The target is an EthD domain-containing protein from Bordetella genomosp. 8, possibly a single domain of the full protein. Its binding site centres on a helical stretch bearing both charged side chains and small alanines, with loops on either side.

The target sequence is: MEVPMVKHISLIHRHPGESVADFRAYWLDVHSQLVKGVLPGLRKYVANFPVDVSHAEPLASGRQLSCDAIVELHFDSLDALKAAIRSPGWQSEKRKASSARLIDLSLNQYMIADEVPIALDA

The starting design, a 66-residue minibinder, is: DDEVLELLENADEISVYRFDSRNLTFYIFVVRYEEDGEEKKAYLVFIYDKKTGDYTVRYYKNISFA

Structure prediction before any mutation:
């Protein structure tokens, strides 16, 4: 039967002094190509960038996240995710250097999530 | 930083990656060292601001996801 979908969600921050535009450009033009080339079993790859809603009220209760983006990496299962992160390409020095260039890893937070779709047909 | 200096003094090998952007230059130093008989890597991120001449240094050991 269908293997449950699992995703790795990261709340990432750019480095001090880097503009949002340069952060997005490096990620979308350079880093993402490397990730796609070295991360086996990746089923979906999503970058979520904040939308400026500083003048909009009220959209939700609570506090907005302070991260610069949310990254989603989708896999067929936890085992697929584990195999992907253990792969030689993902563990390569070049990929890790690119990640360190993109992200202030001291602020990084992540979650491994079990994705459960909820039907909207009712 | 005393931890960074000790790391560099005990480094077996250092590799460097450079990334240029409009206003910043990033240097990623990958430092190989031994700890408890095992070879390990640390990543120093050096960020140079081209306009001001200021810099920032960050230090990371275990980079799994980003």
């Amino acid at each position: 039967m269908e293997v449950p979908m699992v995703k790795h969600i990261s709340l990432i921050h750019r480095h001090p002094g880097e503009s949002v535009a340069d952060f997005r450009a490096y990620w979308l033009d350079v880093h993402s190509q490397l990730v796609k080339g070295v991360l086996p079993g990746l089923r979906k790859y999503v970058a979520n960038f904040p939308v400026d809603v500083s003048h909009a009220e009220p959209l939700a209760s609570g506090r907005q996240l302070s991260c610069d983006a949310i990254v989603e990496l989708h896999f067929d299962s936890l085992d697929a995710l584990k195999a992907a992160i253990r792969s030689p390409g993902w563990q390569s020095e070049k990929r890790k250097a690119s990640s360190a260039r993109l992200i202030d890893l001291s602020l990084n937070q992540y979650m491994i999530a079990d994705e459960v779709p909820i039907a909207l047909d009712a | 930083d005393d931890e960074v200096l000790e790391l560099l003094e005990n480094a077996d090998e250092i590799s460097v990656y450079r990334f240029d952007s409009r206003n910043l230059t990033f240097y990623i130093f990958v430092v190989r060292y031994e700890e408890d008989g095992e070879e390990k890597k640390a990543y120093l991120v050096f960020i140079y601001d081209k306009k001001t001449g200021d810099y920032t240094v960050r230090y990371y050991k275990n980079i799994s996801f980003a």

Every structure and outcome described here comes from computational prediction, and none has been measured.

The binder presents a four-stranded sheet to the target's helix around E93, A97 and R101, reaching the target's H15 on one side and L105 on the other. Each step edits the incumbent, the best design so far, and only an improvement replaces it. Edited residues always belong to the binder, and the partners they touch belong to the target.

The first step combines Y17R and Y60V. Y17 lies against E93, K94 and A97 and hydrogen-bonds to E93, while Y60 rests on L105 and S106 and hydrogen-bonds to D104 and the L105 backbone. The predicted outcome is a loss of binding. R17 gives up E93 despite its complementary charge, and V60 makes no hydrogen bonds. Either tyrosine may be missed.

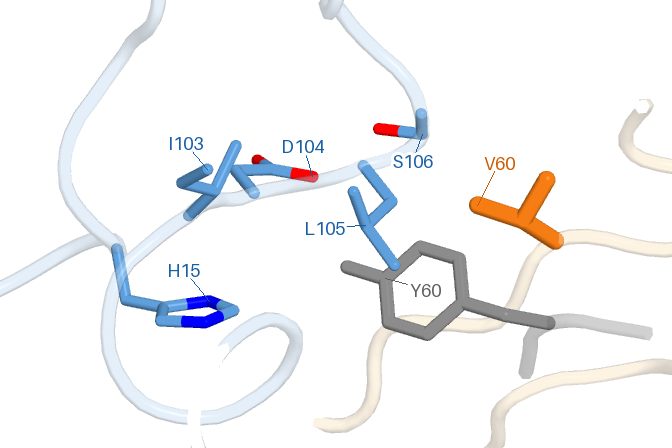
Y60V beside the target's H15 and I103 to S106, with the old side chain gray, the new one orange and target residues blue. Throughout, dashed lines are the polar contacts of just the one model drawn; the text follows the consensus of the predictions, so the two can differ.

The next step pairs I47V, which shortens a side chain touching H15, with N62D, at a loop position lacking a stable partner. The modelled interaction gains strength, and this variant becomes the incumbent. V47 only grazes H15, but D62 forms a salt bridge with K96, and the binder's R22 to L24 gain contacts with the target's G17 and D22. The new charge pair plausibly contributes, although the binder's R58 loses its own with D104.

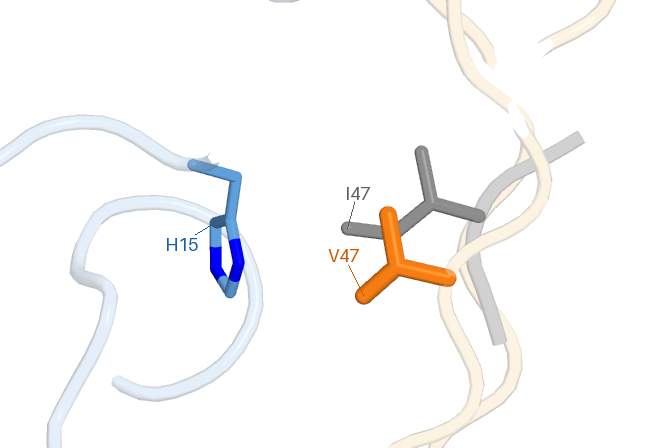
I47V next to the target's H15.

R32Y and Y43W replace an arginine salt-bridged to E93 and a tyrosine that touches and hydrogen-bonds to K96. The binder bearing them is predicted to perform like the incumbent, which stays. Y32 hydrogen-bonds to E93 and W43 spreads over E93, K96 and A97, while the binder's K41 loses its salt bridge to E93. Broader aromatic contact may offset the lost charge pairs.

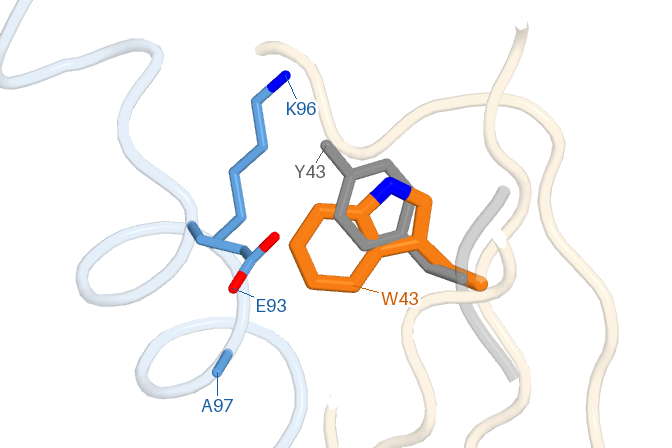
Y43W with the target's E93, K96 and A97.

Y17F, Y59I and A66V come together. Y17 is hydrogen-bonded to E93, Y59 has no lasting partner, and the backbone of A66 bonds to H31 and S99. The computed outcome is a gain in binding, and all three edits are carried forward. F17 still covers E93, K94 and A97, suggesting that the hydroxyl is dispensable. I59 stays out of the interface, and V66 brushes I85, W90, Q91 and R95. These contacts do not clearly explain the gain.

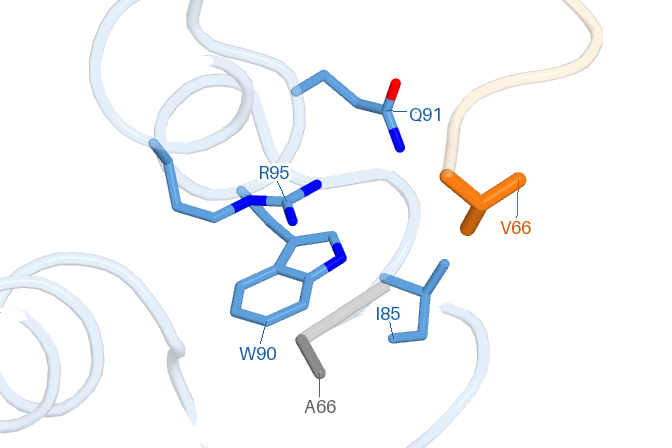
A66V near the target's I85, W90, Q91 and R95, with the old binder superposed on the new pose.

F26A, I28V and R58A trim side chains that touch, respectively, H15 and R101, A97, and S106. The variant's predicted interaction is weaker than the incumbent's. A26 retains only R101, V28 meets A97 and R101, and A58 scarcely reaches H15. The binder moves, and its L24 leaves the target's G17 and E18, perhaps because the ring at position 26 helps to seat this edge.

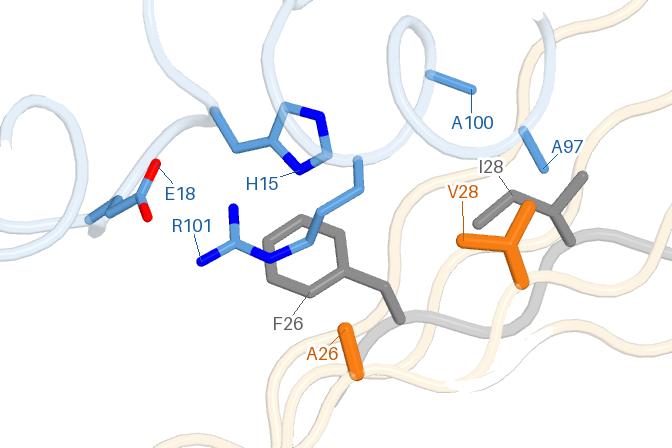
I28V and F26A with the target's H15, E18, A97, A100 and R101.

F17I and I28V alter the ring over E93, K94 and A97 and the isoleucine that shares A97. This binder is expected to underperform the incumbent. Both new residues touch only A97, and the binder's D62 loses its salt bridge. A branched side chain at position 17 probably cannot span the helix as a flat ring does.

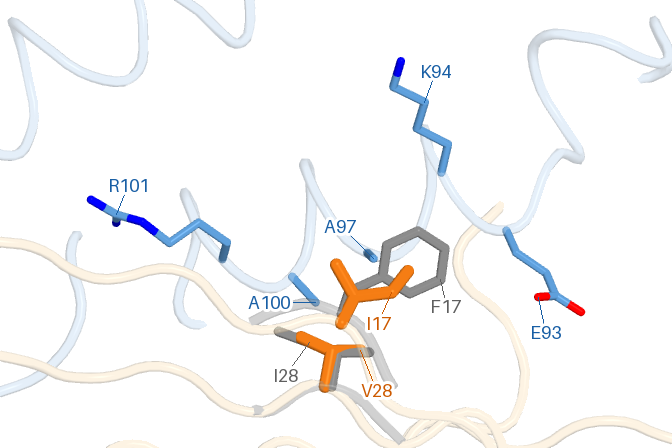
F17I and I28V against the target's E93, K94, A97, A100 and R101.

Y60I and V66I follow. Y60 now rests on L105 and hydrogen-bonds to the S106 backbone, while V66 lightly touches the patch around I85. The predicted outcome is a large loss of binding. I60 contacts L105 and S106 without the hydrogen bond, I66 meets I85 and bonds to R95 through its backbone, and the binder repositions. As with valine earlier, an aliphatic residue seems a poor substitute for Y60.

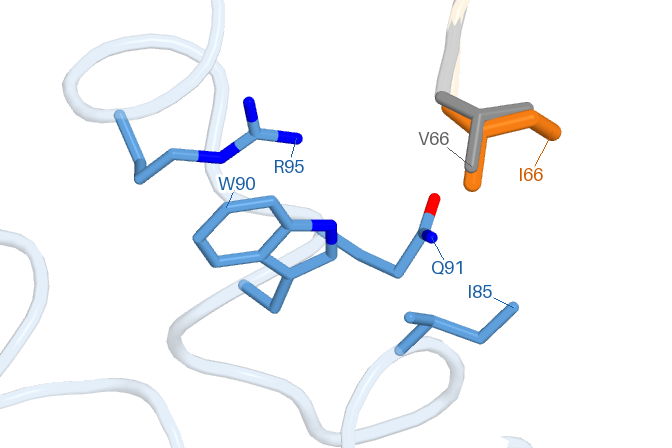
V66I among the target's I85, W90, Q91 and R95.

N23I changes a loop residue that grazes G17, and F26D changes the ring against H15 and R101. The modelled interaction loses much of its strength. I23 touches A25, and D26 forms a salt bridge with R101 and meets the target's Y26, but the binder is displaced and its F19 leaves A97 and R101. Pairing with the arginine's charge apparently cannot replace lying against its side chain.

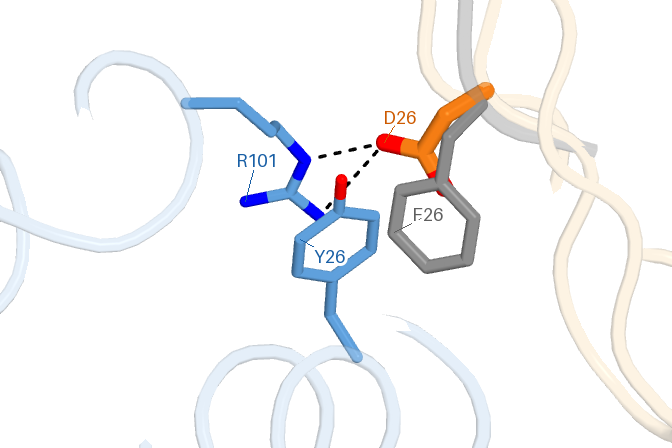
F26D with the target's Y26 and R101, the old binder superposed on the new pose.

D12L and Y55L alter residues with no consistent partner, while F65A removes a ring lying on K96, A100 and L105, at a position whose backbone also bonds to K96. The variant is computed to perform like the incumbent and is not kept. Neither leucine engages the target. The backbone of A65 bonds to R95 and S99, and the binder's V66 finds H31, L73 and W90, so the tail seems able to compensate by rearranging.

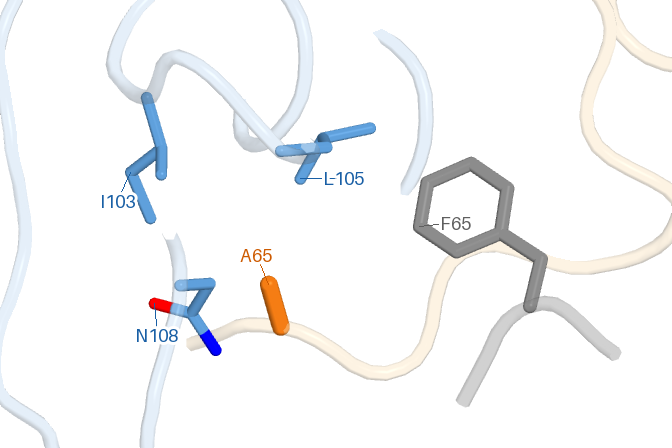
F65A near the target's I103, L105 and N108, the old binder superposed on the new pose.

L24Y and V30Y enlarge residues that contact, respectively, G17 and E18, and E93. The predicted outcome is a large drop in binding. Y24 hydrogen-bonds to the backbone of the target's G17 and S19, and Y30 still touches E93. However, the binder shifts, and its R32 and K41 both lose their salt bridges to E93. The added bulk may push the sheet out of position.

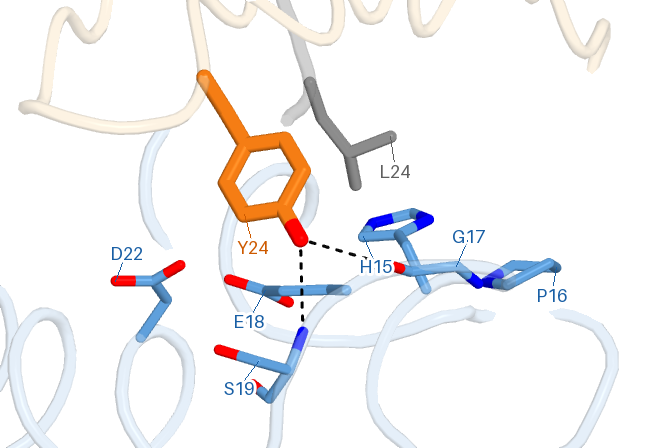
L24Y beside the target's H15 to S19 and D22.

F19Y adds a hydroxyl to the ring contacting the target's Y26, A97 and R101, and D62W replaces the aspartate bonded to K96. The predicted interaction loses strength against the incumbent. Y19 keeps its partners and adds a hydrogen bond to the S98 backbone, whereas W62 makes no stable contact. The lost link to K96 is the likelier cause.

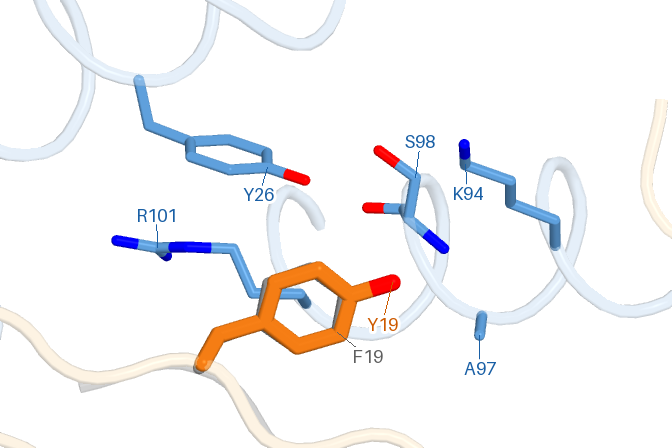
F19Y with the target's Y26, K94, A97, S98 and R101.

L24Y is tried again, replacing the leucine on G17 and E18, this time with Y43N at the tyrosine on E93 and K96. The binder is expected to fall far short of the incumbent. Y24 makes the same backbone bonds as before, N43 only skims A100 and L105, and the binder again changes position. The recurrence casts suspicion on Y24, though losing the ring at position 43 may also matter.

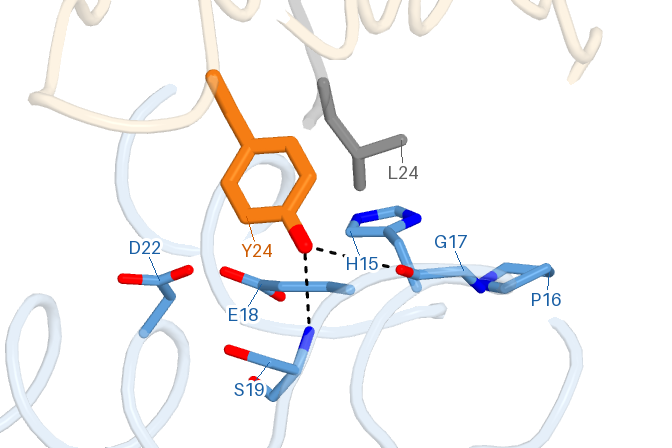
L24Y against the target's H15 to S19 and D22.

F19L and Y43E replace two rings, the first on the target's Y26, A97 and R101, the second on E93 and K96. The computed outcome is a large loss of binding. L19 retains only R101, and E43 touches K96 without forming a salt bridge. Reduced coverage of the helix is a likely reason, and the new acid may also be unwelcome near E93.

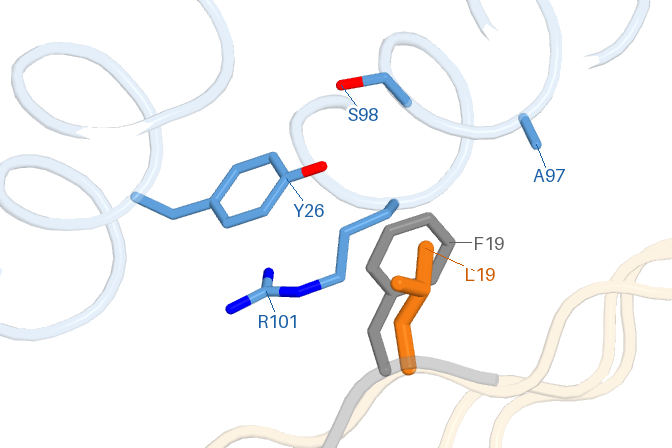
F19L with the target's Y26, A97, S98 and R101.

F17T and F65Q put polar residues in place of the ring over E93, K94 and A97 and the ring over K96, A100 and L105. The modelled interaction weakens. T17 reaches only A97, Q65 moves to Y110, and the binder's D62 loses its salt bridge. Since position 65 tolerated alanine, the loss may owe more to position 17.

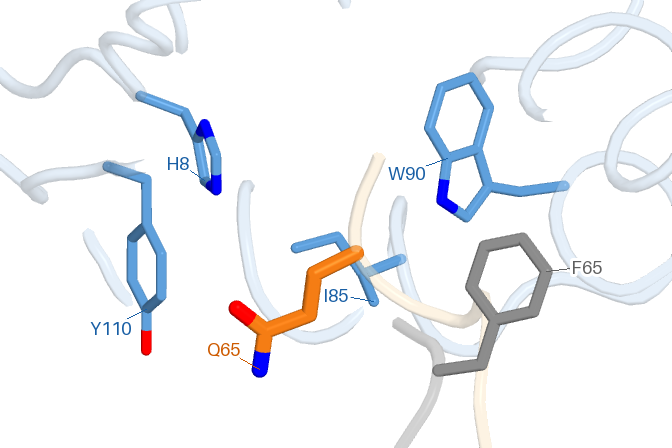
F65Q near the target's H8, I85, W90 and Y110, the old binder superposed on the new pose.

I28L, K41F and Y60P alter a contact with A97, a salt bridge with E93, and the tyrosine on L105 and S106. This binder is predicted to underperform the incumbent by a wide margin. L28 keeps A97, but F41 hardly reaches E93, the binder's R32 also loses its bridge there, and P60 retains only L105. Besides removing these polar links, the edits may distort the fourth strand, since proline lacks a backbone hydrogen-bond donor.

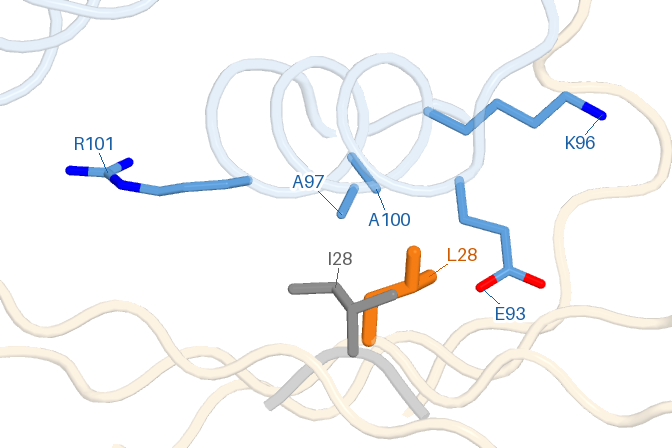
I28L with the target's E93, K96, A97, A100 and R101.

F17E, K41H and F65E replace the ring over E93, K94 and A97, the lysine paired with E93, and the tail's ring on K96, A100 and L105. The expected outcome is a loss of binding. E17 touches only A97, H41 meets K96, and E65 pairs with R95. The target's E93 loses its salt bridges and now lies near the binder's E13, so this patch probably becomes too acidic.

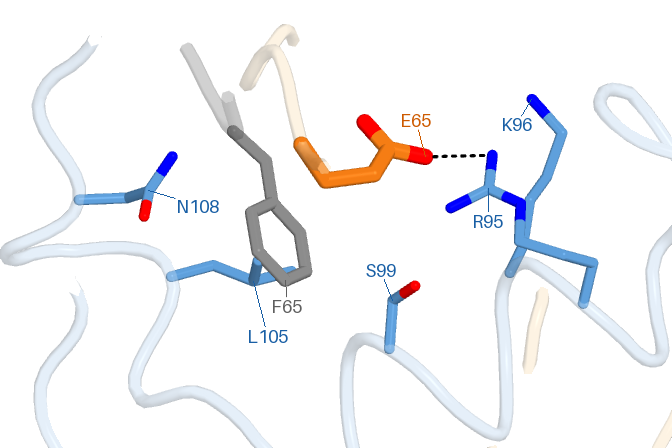
F65E with the target's R95, K96, S99, L105 and N108, the old binder superposed on the new pose.

F26T and R58H change the ring on H15 and R101 and the arginine on S106. The computed interaction is far weaker than the incumbent's. T26 touches the target's Y26 instead, H58 just brushes R101, and the binder slides, taking both F17 and F19 off A97. This again suggests that F26 sets the sheet's position.

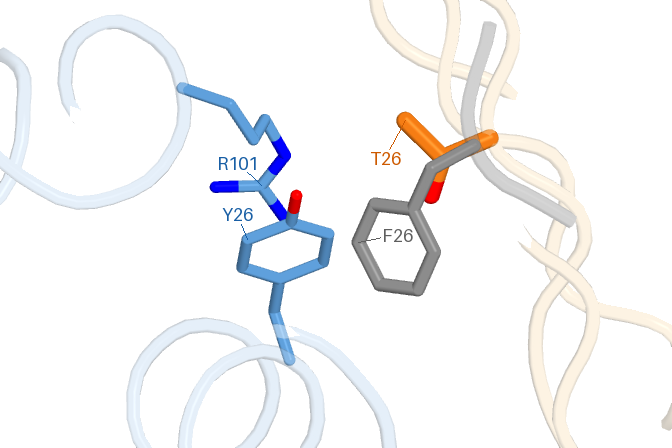
F26T with the target's Y26 and R101, the old binder superposed on the new pose.

R22Q, R58K and F65V alter a faint contact with D22, the contact with S106, and the ring on K96, A100 and L105. The resulting binder is predicted to underperform the incumbent. The Q22 backbone bonds to D22, K58 gains a salt bridge with D104 and a hydrogen bond with S106, and V65 moves to H8. The added polar contacts evidently do not suffice, and the cause of the loss is unclear.

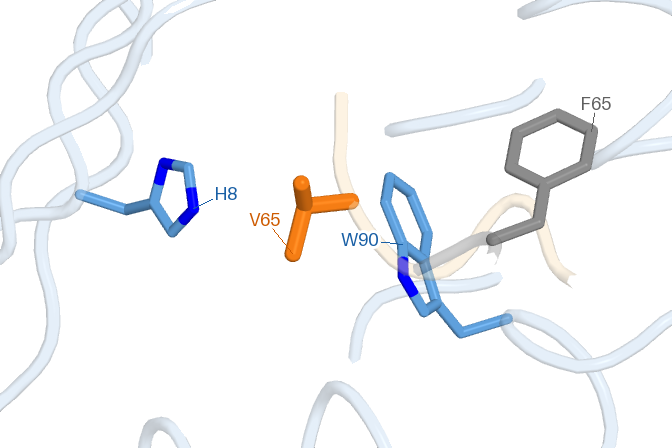
F65V near the target's H8 and W90, the old binder superposed on the new pose.

L24M, F26M and K41R change the residues on G17 and E18, on H15 and R101, and on E93, respectively. The predicted outcome is a large loss of binding. M24 keeps only E18, M26 keeps both partners, and R41 preserves the salt bridge but approaches the like-charged K96. The binder shifts and its Y60 loses the bond to S106. Flexible methionines may locate the sheet less precisely than leucine and a rigid ring.

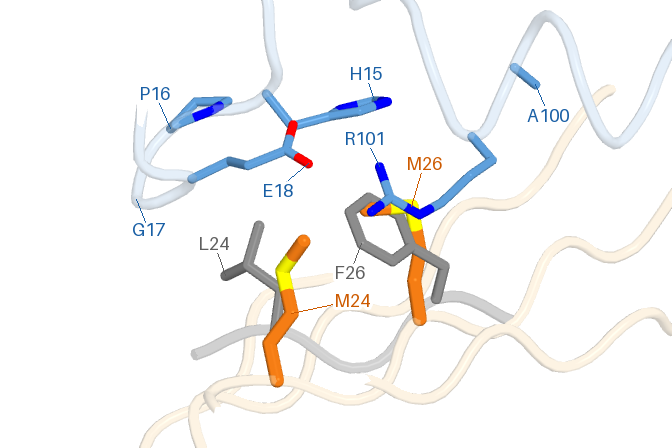
F26M and L24M with the target's H15 to E18, A100 and R101.

The best design overall comes from the fourth step and carries Y17F, I47V, Y59I, N62D and A66V. It is predicted to bind far better than the start, with a confidently modelled interface.

Its sequence is: DDEVLELLENADEISVFRFDSRNLTFYIFVVRYEEDGEEKKAYLVFVYDKKTGDYTVRIYKDISFV

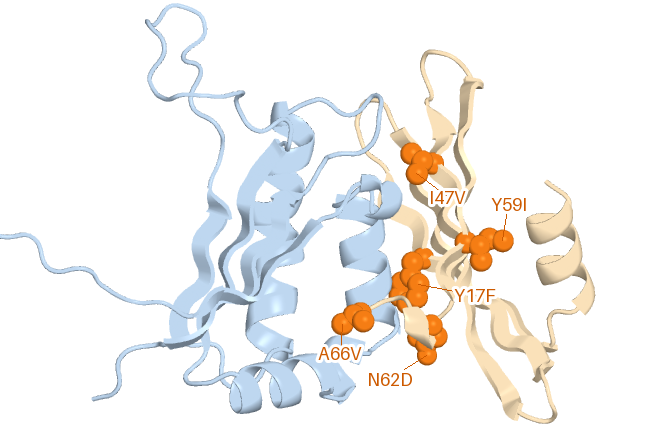
The final complex, with the target pale blue, the binder pale orange and side chains that differ from the start as orange spheres.

Because every step combines edits, preferences at single positions remain inferences. The predictions favor a binder with aromatic rings along the target's helix: F17 over E93, K94 and A97, F19 over Y26, A97 and R101, and a ring at position 43 against E93 and K96. The binder's F26 appears especially important against H15 and R101, since every variant replacing it changes the binding pose. Modest aliphatic residues at binder positions 24, 28, 30 and 45 fill in around these rings, and Y60 provides both contact with L105 and a hydrogen bond to S106.

The favored charges are the binder's R32 and K41 opposite E93, and D62 opposite K96, while the tail around position 65 seems more adaptable. The predictions disfavor shrinking the central rings, adding bulk at position 24, placing acids near E93, and putting aliphatic residues or proline at position 60. Above all, they favor keeping the sheet in place over gaining an isolated hydrogen bond or salt bridge.